# Mutating a minibinder against a bacterial BFN domain-containing protein

The target is a bacterial BFN domain-containing protein, or one domain of it: MLIPVKVKQIVLDQSMSPVVLLVDQEESQVLPIWVGPFEAQAIAMALQGILTPRPMTHDLLRSLCESLGAKVERVLVQDIRDGTYYAELYLNHQGKEVVVDARPSDAIALALRTNAPLYITEKVAAYTLSIEDLMGDEQSEGMQDLFQPKPDIDKKSLH

Starting binder: MSFSELKKMSEEEIEELRKRLEEIIEKYKKNEGNLSEEEKIELLVARIDLGTLEKYLEYGGIDQ

Backbone model:
Amino acid sequence: MLIPVKVKQIVLDQSMSPVVLLVDQEESQVLPIWVGPFEAQAIAMALQGILTPRPMTHDLLRSLCESLGAKVERVLVQDIRDGTYYAELYLNHQGKEVVVDARPSDAIALALRTNAPLYITEKVAAYTLSIEDLMGDEQSEGMQDLFQPKPDIDKKSLH
Amino acid sequence: MSFSELKKMSEEEIEELRKRLEEIIEKYKKNEGNLSEEEKIELLVARIDLGTLEKYLEYGGIDQ
């Protein structure tokens, strides 16, 4: 069973490490994925629609797919093993499905650039956190305010 | 804190992290109606870190 998710935002944890927050369609469950700073930047830039004068790595990945006639159909965070998440890129090349192993960070960065849908498996969903539990006794409206984008304030993003 | 980082920590270090996260959460809950946007994010992140730690102890710690 595949569960559709979207990238809500990137935050920095207490150690200043970047965390990508994936939410389900109802925004009731959150999957936090820790990523490297360069990959976090690529994801943040895609979320904000920021373009660079020269293509960065993930822009180049998109261009390579396009140049070779491979369409990114979907991205799946497929498994977790020994604390590490594994992702798959599902490509359509000349009517054939091609599956490529990828780090979730790179797969997410590419999905955002290609507008590909993103999914997690039920196994991975076991590691989601309930938004209700994250808010505790607080009113749910506070969580919605935190998730609304503000370019320079709410991300603590790497530049 | 990721599962990979938690895996490298001793049981004592994990308990100290839990206490620190709980203190942060309690601090901000006392001022719940007056939190800045930055403080709201810090509270959210502390709860994410604590939730991740609890998942680690439930799943990762048993499988280690």

Nothing here is measured in a lab: both the structures and the effects of mutations are computer predictions.

## 1. Phe3 and Glu37

The starting binder is the first parent, the design to beat. This mutant has glutamate in place of Phe3 and asparagine in place of Glu37. Phe3, in helix 1, rests against target Ile80, Gly83, Tyr85 and Tyr127, while Glu37, in helix 3, only grazes target Asp145.

Computed binding goes down sharply, and the parent stays. The mutant cannot be placed reliably on the target. A charge in the largely hydrophobic Phe3 site is the likelier cause, though neither mutation is tested alone.

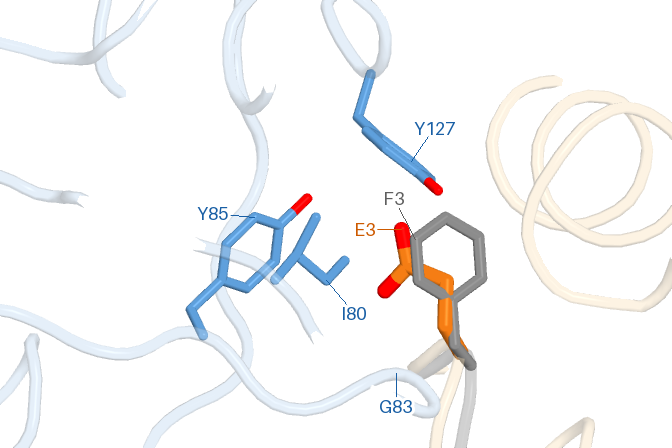
Glutamate (orange) in place of Phe3 (gray), with target Ile80, Gly83, Tyr85 and Tyr127 (blue). These views use one predicted model apiece and draw its polar contacts as dashes; some don't hold up in repeat predictions, and the text doesn't count them.

## 2. Ile48

Tryptophan goes in place of Ile48, a helix 3 residue that touches target Leu21, Pro32 and Leu134.

The predicted loss is large, so isoleucine stays. No dependable model of the complex emerges. Both side chains are hydrophobic, which suggests that tryptophan is too bulky here.

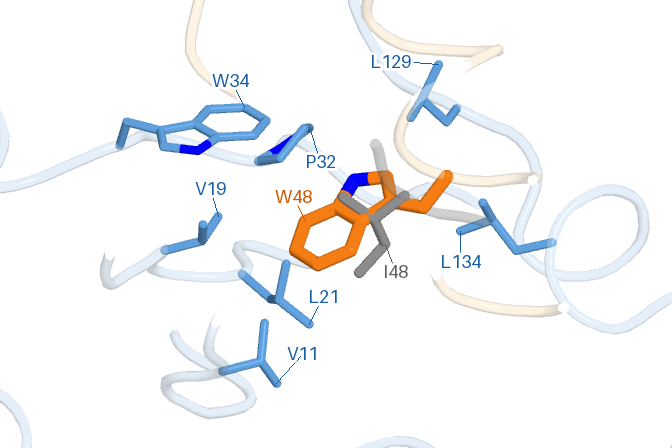
Tryptophan in place of Ile48, with target Leu21, Pro32, Trp34 and Leu134.

## 3. Leu44 and Lys55

Helix 3 receives alanine in place of Leu44 and arginine in place of Lys55. Leu44 contacts target Met143, Leu146 and Phe147. Lys55 lies along target Tyr127 and Leu129 and hydrogen-bonds to the target backbone at Ala126.

Predicted binding is much weaker, and the pair is dropped. The binder's placement becomes uncertain. Alanine may leave a hydrophobic cavity, or arginine's broad tip may fit poorly.

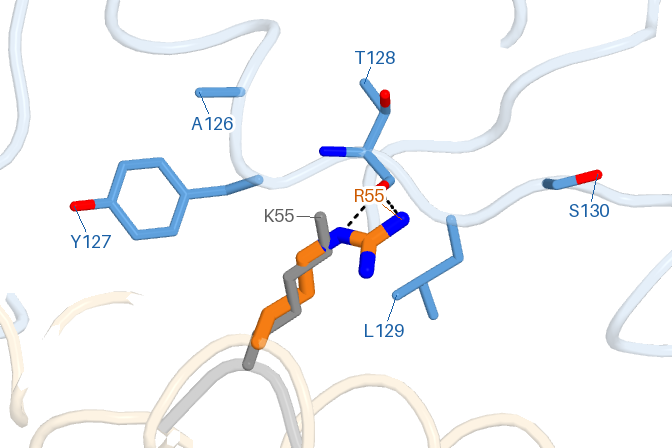
Arginine in place of Lys55, with target Ala126, Tyr127 and Leu129.

## 4. Glu42 and Lys55

This mutant carries arginine in place of Glu42, which brushes target Gln14 from helix 3, and glutamine in place of Lys55, beside target Ala126, Tyr127 and Leu129.

Predicted binding is essentially unchanged, and the parent is kept. Arg42 still hardly reaches the target. Gln55 keeps lysine's packing and hydrogen-bonds to the target backbone at Tyr127 and Thr128, suggesting that position 55 can do without a positive charge.

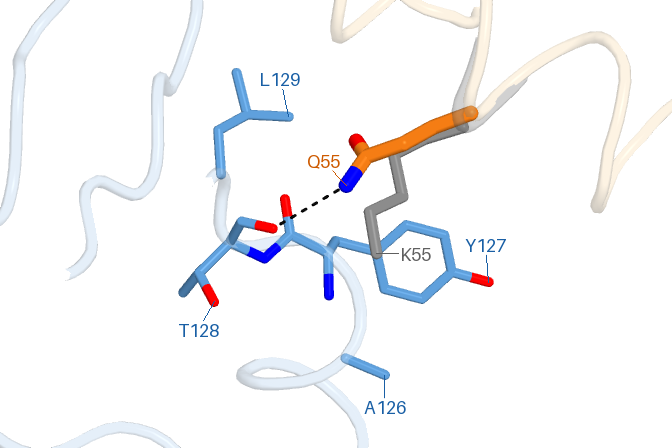
Glutamine in place of Lys55, with target Ala126, Tyr127, Thr128 and Leu129.

## 5. Glu32

Isoleucine goes in place of Glu32, a loop residue close to target Glu138.

Computed binding goes up substantially, and this mutant becomes the parent. Ile32 now rests against Glu138, so relief of repulsion between two negative charges is a likely reason. Packing spreads too: binder Lys40 reaches target Gly142 and Met143, and binder Leu43 meets the same methionine.

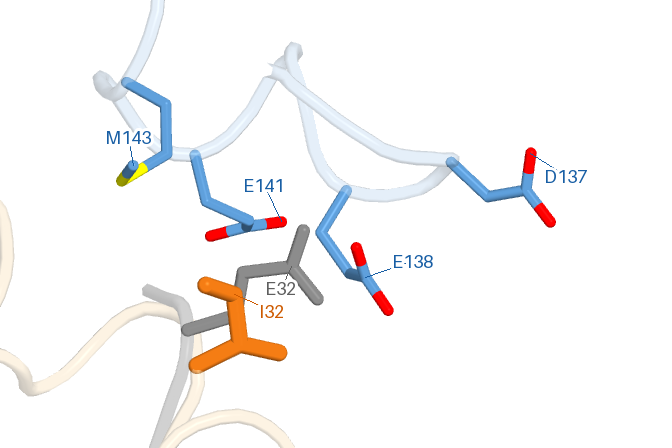
Isoleucine in place of Glu32, with target Asp137, Glu138, Glu141 and Met143.

## 6. Ser2 and Ile62

Two loop residues change, with isoleucine in place of Ser2 and leucine in place of Ile62. Ser2 touches target Trp34, and Ile62 touches target Ile80, Gly83 and Tyr127.

The pair is expected to hurt badly and is discarded. Ile2 still meets Trp34, but Leu62 keeps only Tyr127. Binder Phe3 loses target Tyr85, and binder Met1 loses its backbone hydrogen bond to target Asp13. Either mutation could be unsettling the binder's N-terminal end.

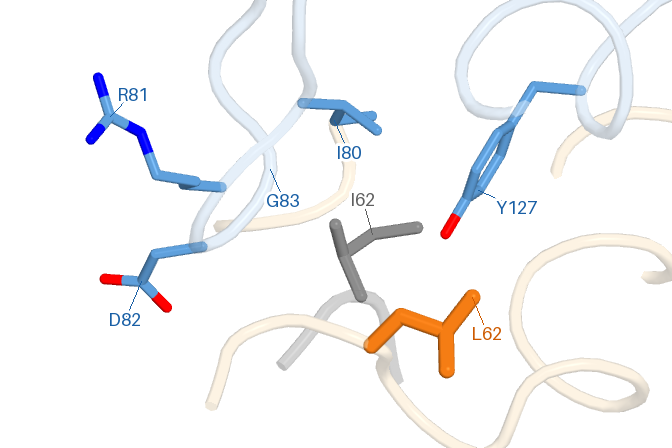
Leucine in place of Ile62, with target Ile80, Gly83 and Tyr127.

## 7. Leu43 and Lys55

Helix 3 takes tyrosine in place of Leu43, which contacts target Met143, and tryptophan in place of Lys55. In this parent, Lys55 hydrogen-bonds to the target backbone at Ala126 and Thr128 while lying along Tyr127 and Leu129.

Predicted binding is greatly reduced, so the parent stands. There is no trustworthy structure to inspect. Rigid tryptophan may be unable to reproduce lysine's hydrogen bonds, but this mutant alone cannot separate the two mutations.

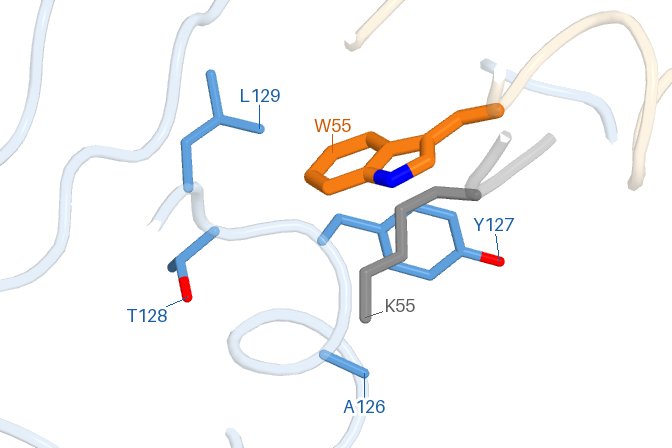
Tryptophan in place of Lys55, with target Ala126, Tyr127, Thr128 and Leu129.

## 8. Leu43 and Tyr59

Tyrosine in place of Leu43, beside target Met143, now comes with histidine in place of Tyr59. Also in helix 3, Tyr59 contacts target Ala126 and Tyr127 and hydrogen-bonds to the former's backbone.

Computed binding holds about level, and neither mutation is adopted. Tyr43 keeps the Met143 contact, while His59 touches only Tyr127. Since Tyr43 is tolerated here, Trp55 looks the likelier cause of the previous loss.

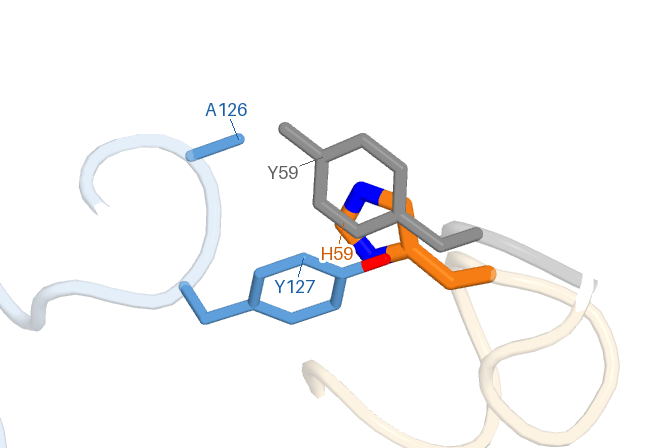
Histidine in place of Tyr59, with target Ala126 and Tyr127.

## 9. Lys40

Tryptophan goes in place of Lys40, which leans from helix 3 onto target Gly142 and Met143.

A large predicted loss follows, and lysine stays. Trp40 only skims target Met135, Gln139 and Leu146, and binder Leu43 loses target Met143. A slender, flexible chain probably lies against this target helix more easily than a broad ring.

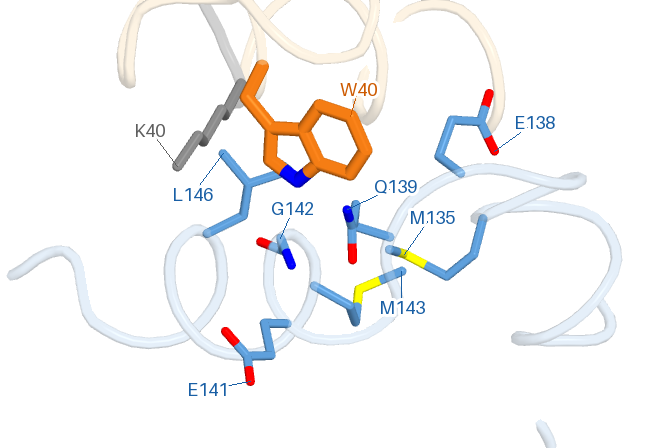
Tryptophan in place of Lys40, with target Met135, Gln139, Gly142, Met143 and Leu146.

## 10. Leu21 and Leu44

The binder gets histidine in place of its own Leu21 and lysine in place of Leu44. The former, in helix 2, grazes target Gln14, and the latter sits among target Leu134, Leu146 and Phe147.

Predicted binding is far weaker, leaving the parent in place. The complex cannot be modelled with confidence. Burying a charge at position 44 is a plausible cause, although His21 might also disturb the binder's fold.

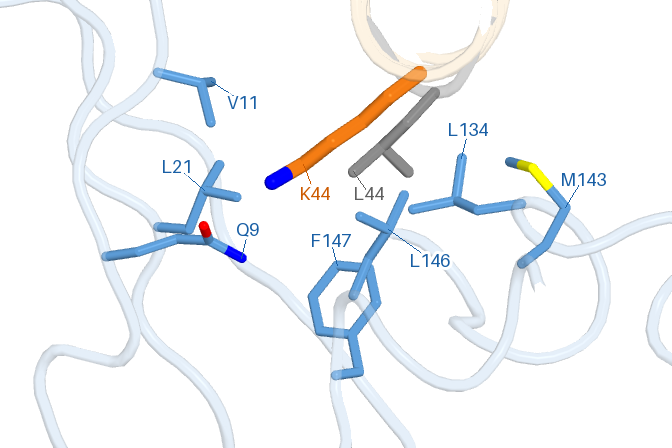
Lysine in place of Leu44, overlaid on the parent's pose, with target Leu134, Leu146 and Phe147.

## 11. Lys7 and Arg47

This mutant has glutamine in place of Lys7 and tyrosine in place of Arg47. Lys7, in helix 1, forms a salt bridge with target Asp82. Arg47, in helix 3, forms one with target Glu138 and hydrogen-bonds to the target backbone at Leu134 and Met135.

Computed binding goes down, and both are dropped. Gln7 hydrogen-bonds to Asp82, while Tyr47 touches Leu134 and Met135 without hydrogen bonds. Losing those bonds and the two original salt bridges may account for the decline.

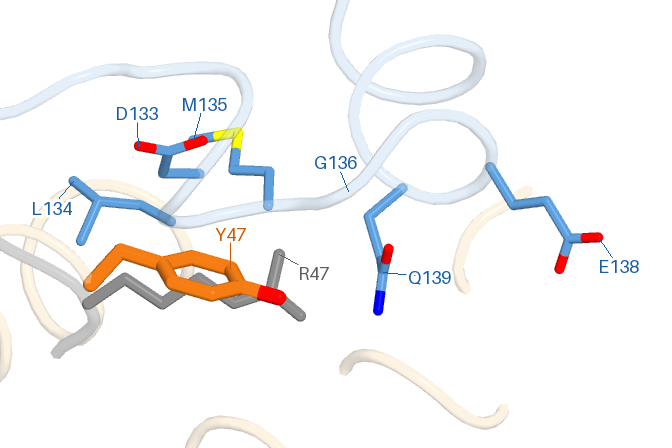
Tyrosine in place of Arg47, with target Leu134, Met135 and Glu138.

## 12. Arg47

The only mutation is histidine in place of Arg47, the partner of target Leu134, Met135 and Glu138.

Predicted binding is reduced, so arginine remains. His47 hydrogen-bonds to target Gln139 and the Leu134 backbone, but lacks the Met135 bond and the salt bridge. Arginine's reach, charge and multiple hydrogen-bond donors seem to suit this site better than either ring tried.

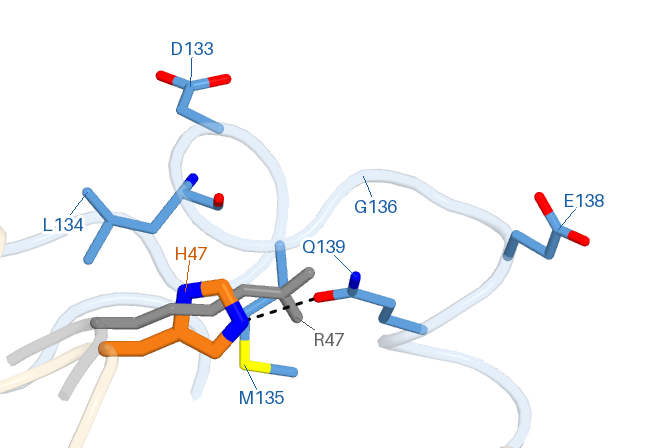
Histidine in place of Arg47, with target Leu134, Met135, Glu138 and Gln139.

## 13. Met1 and Tyr59

Proline in place of Met1 accompanies histidine in place of Tyr59. The N-terminal Met1 makes a backbone hydrogen bond to target Asp13, and Tyr59 contacts target Ala126 and Tyr127.

Together they are expected to help, and this mutant becomes the parent. Pro1 only brushes target Asp13 and Trp34, and His59 keeps just Tyr127, so the contacts do not explain the gain. Mutant 8 carries His59 without benefit, which hints at proline, but neither mutation is isolated.

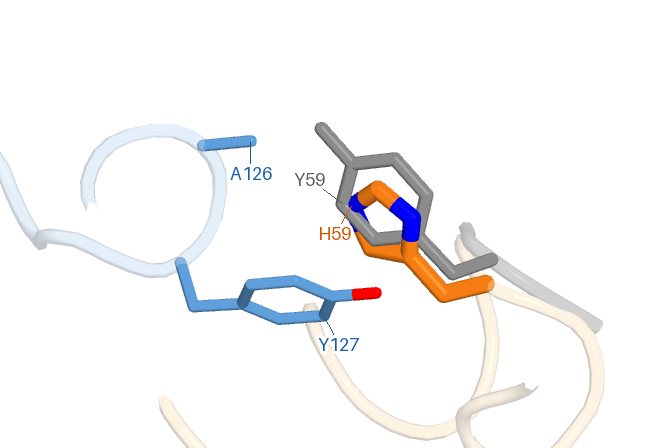
Histidine in place of Tyr59, beside target Ala126 and Tyr127.

## 14. Lys30 and Asp63

Next come alanine in place of Lys30, in helix 2, and asparagine in place of Asp63, in the C-terminal loop. Neither original residue touches the target consistently.

There is no clear predicted gain or loss, and the parent stays. Asn63 does touch and hydrogen-bond to target Asp82, but a bond from a flexible tail may be worth little.

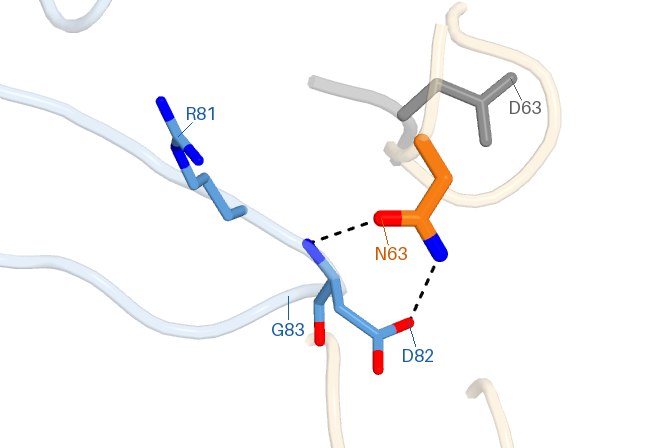
Asparagine in place of Asp63, with target Arg81, Asp82 and Gly83.

## 15. Glu42

Aspartate goes in place of Glu42, which makes only glancing contact with target Gln14.

Computed binding scarcely moves, so glutamate is retained. Asp42 gains a backbone hydrogen bond to Gln14. With arginine also tolerated in mutant 4, this position appears peripheral.

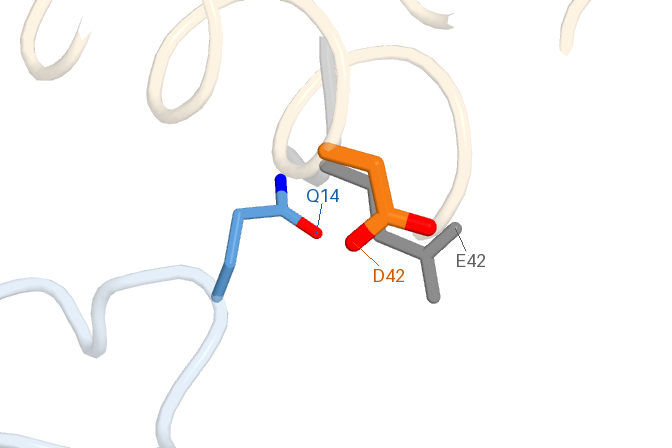
Aspartate in place of Glu42, with target Gln14.

## 16. Leu44

This mutant has phenylalanine in place of Leu44, amid target Leu134, Leu146 and Phe147.

Predicted binding is about the same, and leucine is kept. Phe44 preserves those contacts and adds target Leu21. Set beside the alanine and lysine mutants, this suggests that the site needs a sizeable hydrophobic group but is lenient about shape.

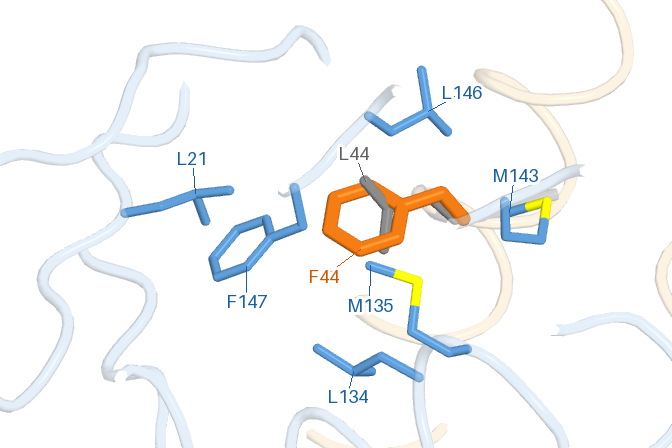
Phenylalanine in place of Leu44, with target Leu21, Leu134, Leu146 and Phe147.

## What the predictions favor

The best design is mutant 13, whose predicted binding is far stronger than the starting binder's. It carries isoleucine in place of Glu32, proline in place of Met1 and histidine in place of Tyr59.

Final binder: PSFSELKKMSEEEIEELRKRLEEIIEKYKKNIGNLSEEEKIELLVARIDLGTLEKYLEHGGIDQ

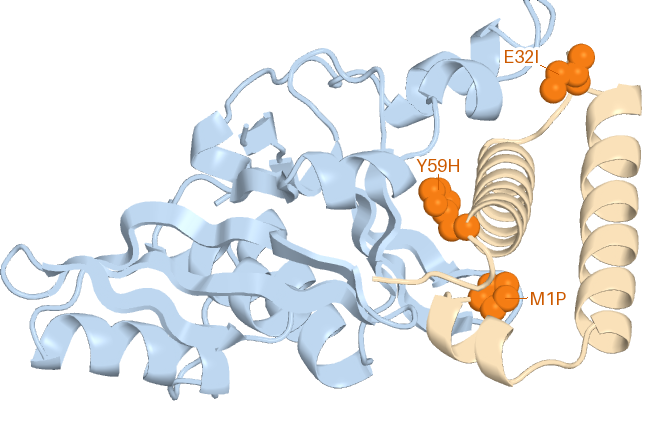
The final complex, with the target pale blue, the binder pale orange and the mutated side chains as orange spheres.

The predictions favor a hydrophobic core, carried mostly by the binder's helix 3. That means leucine or phenylalanine at 44 against target Leu134, Leu146 and Phe147, and an isoleucine-sized residue at 48 against target Leu21 and Pro32. From helix 1, aromatic Phe3 appears well suited to target Ile80, Tyr85 and Tyr127.

Around this core, they favor flexible binder side chains: lysine at 40 for packing, and arginine at 47 and lysine or glutamine at 55 for hydrogen bonds to the target backbone. At 32, uncharged isoleucine gives the clearest predicted gain, and in the final model it rests on target Gln139 and Ser140. Binder Pro1 and His59 are supported only as a pair.

The predictions disfavor glutamate at binder position 32, tryptophan at 40 or 48, and histidine at 47. Paired mutations argue more tentatively against charge at 3 or 44, alanine at 44, tyrosine at 47, tryptophan at 55, and combining Ile2 with Leu62.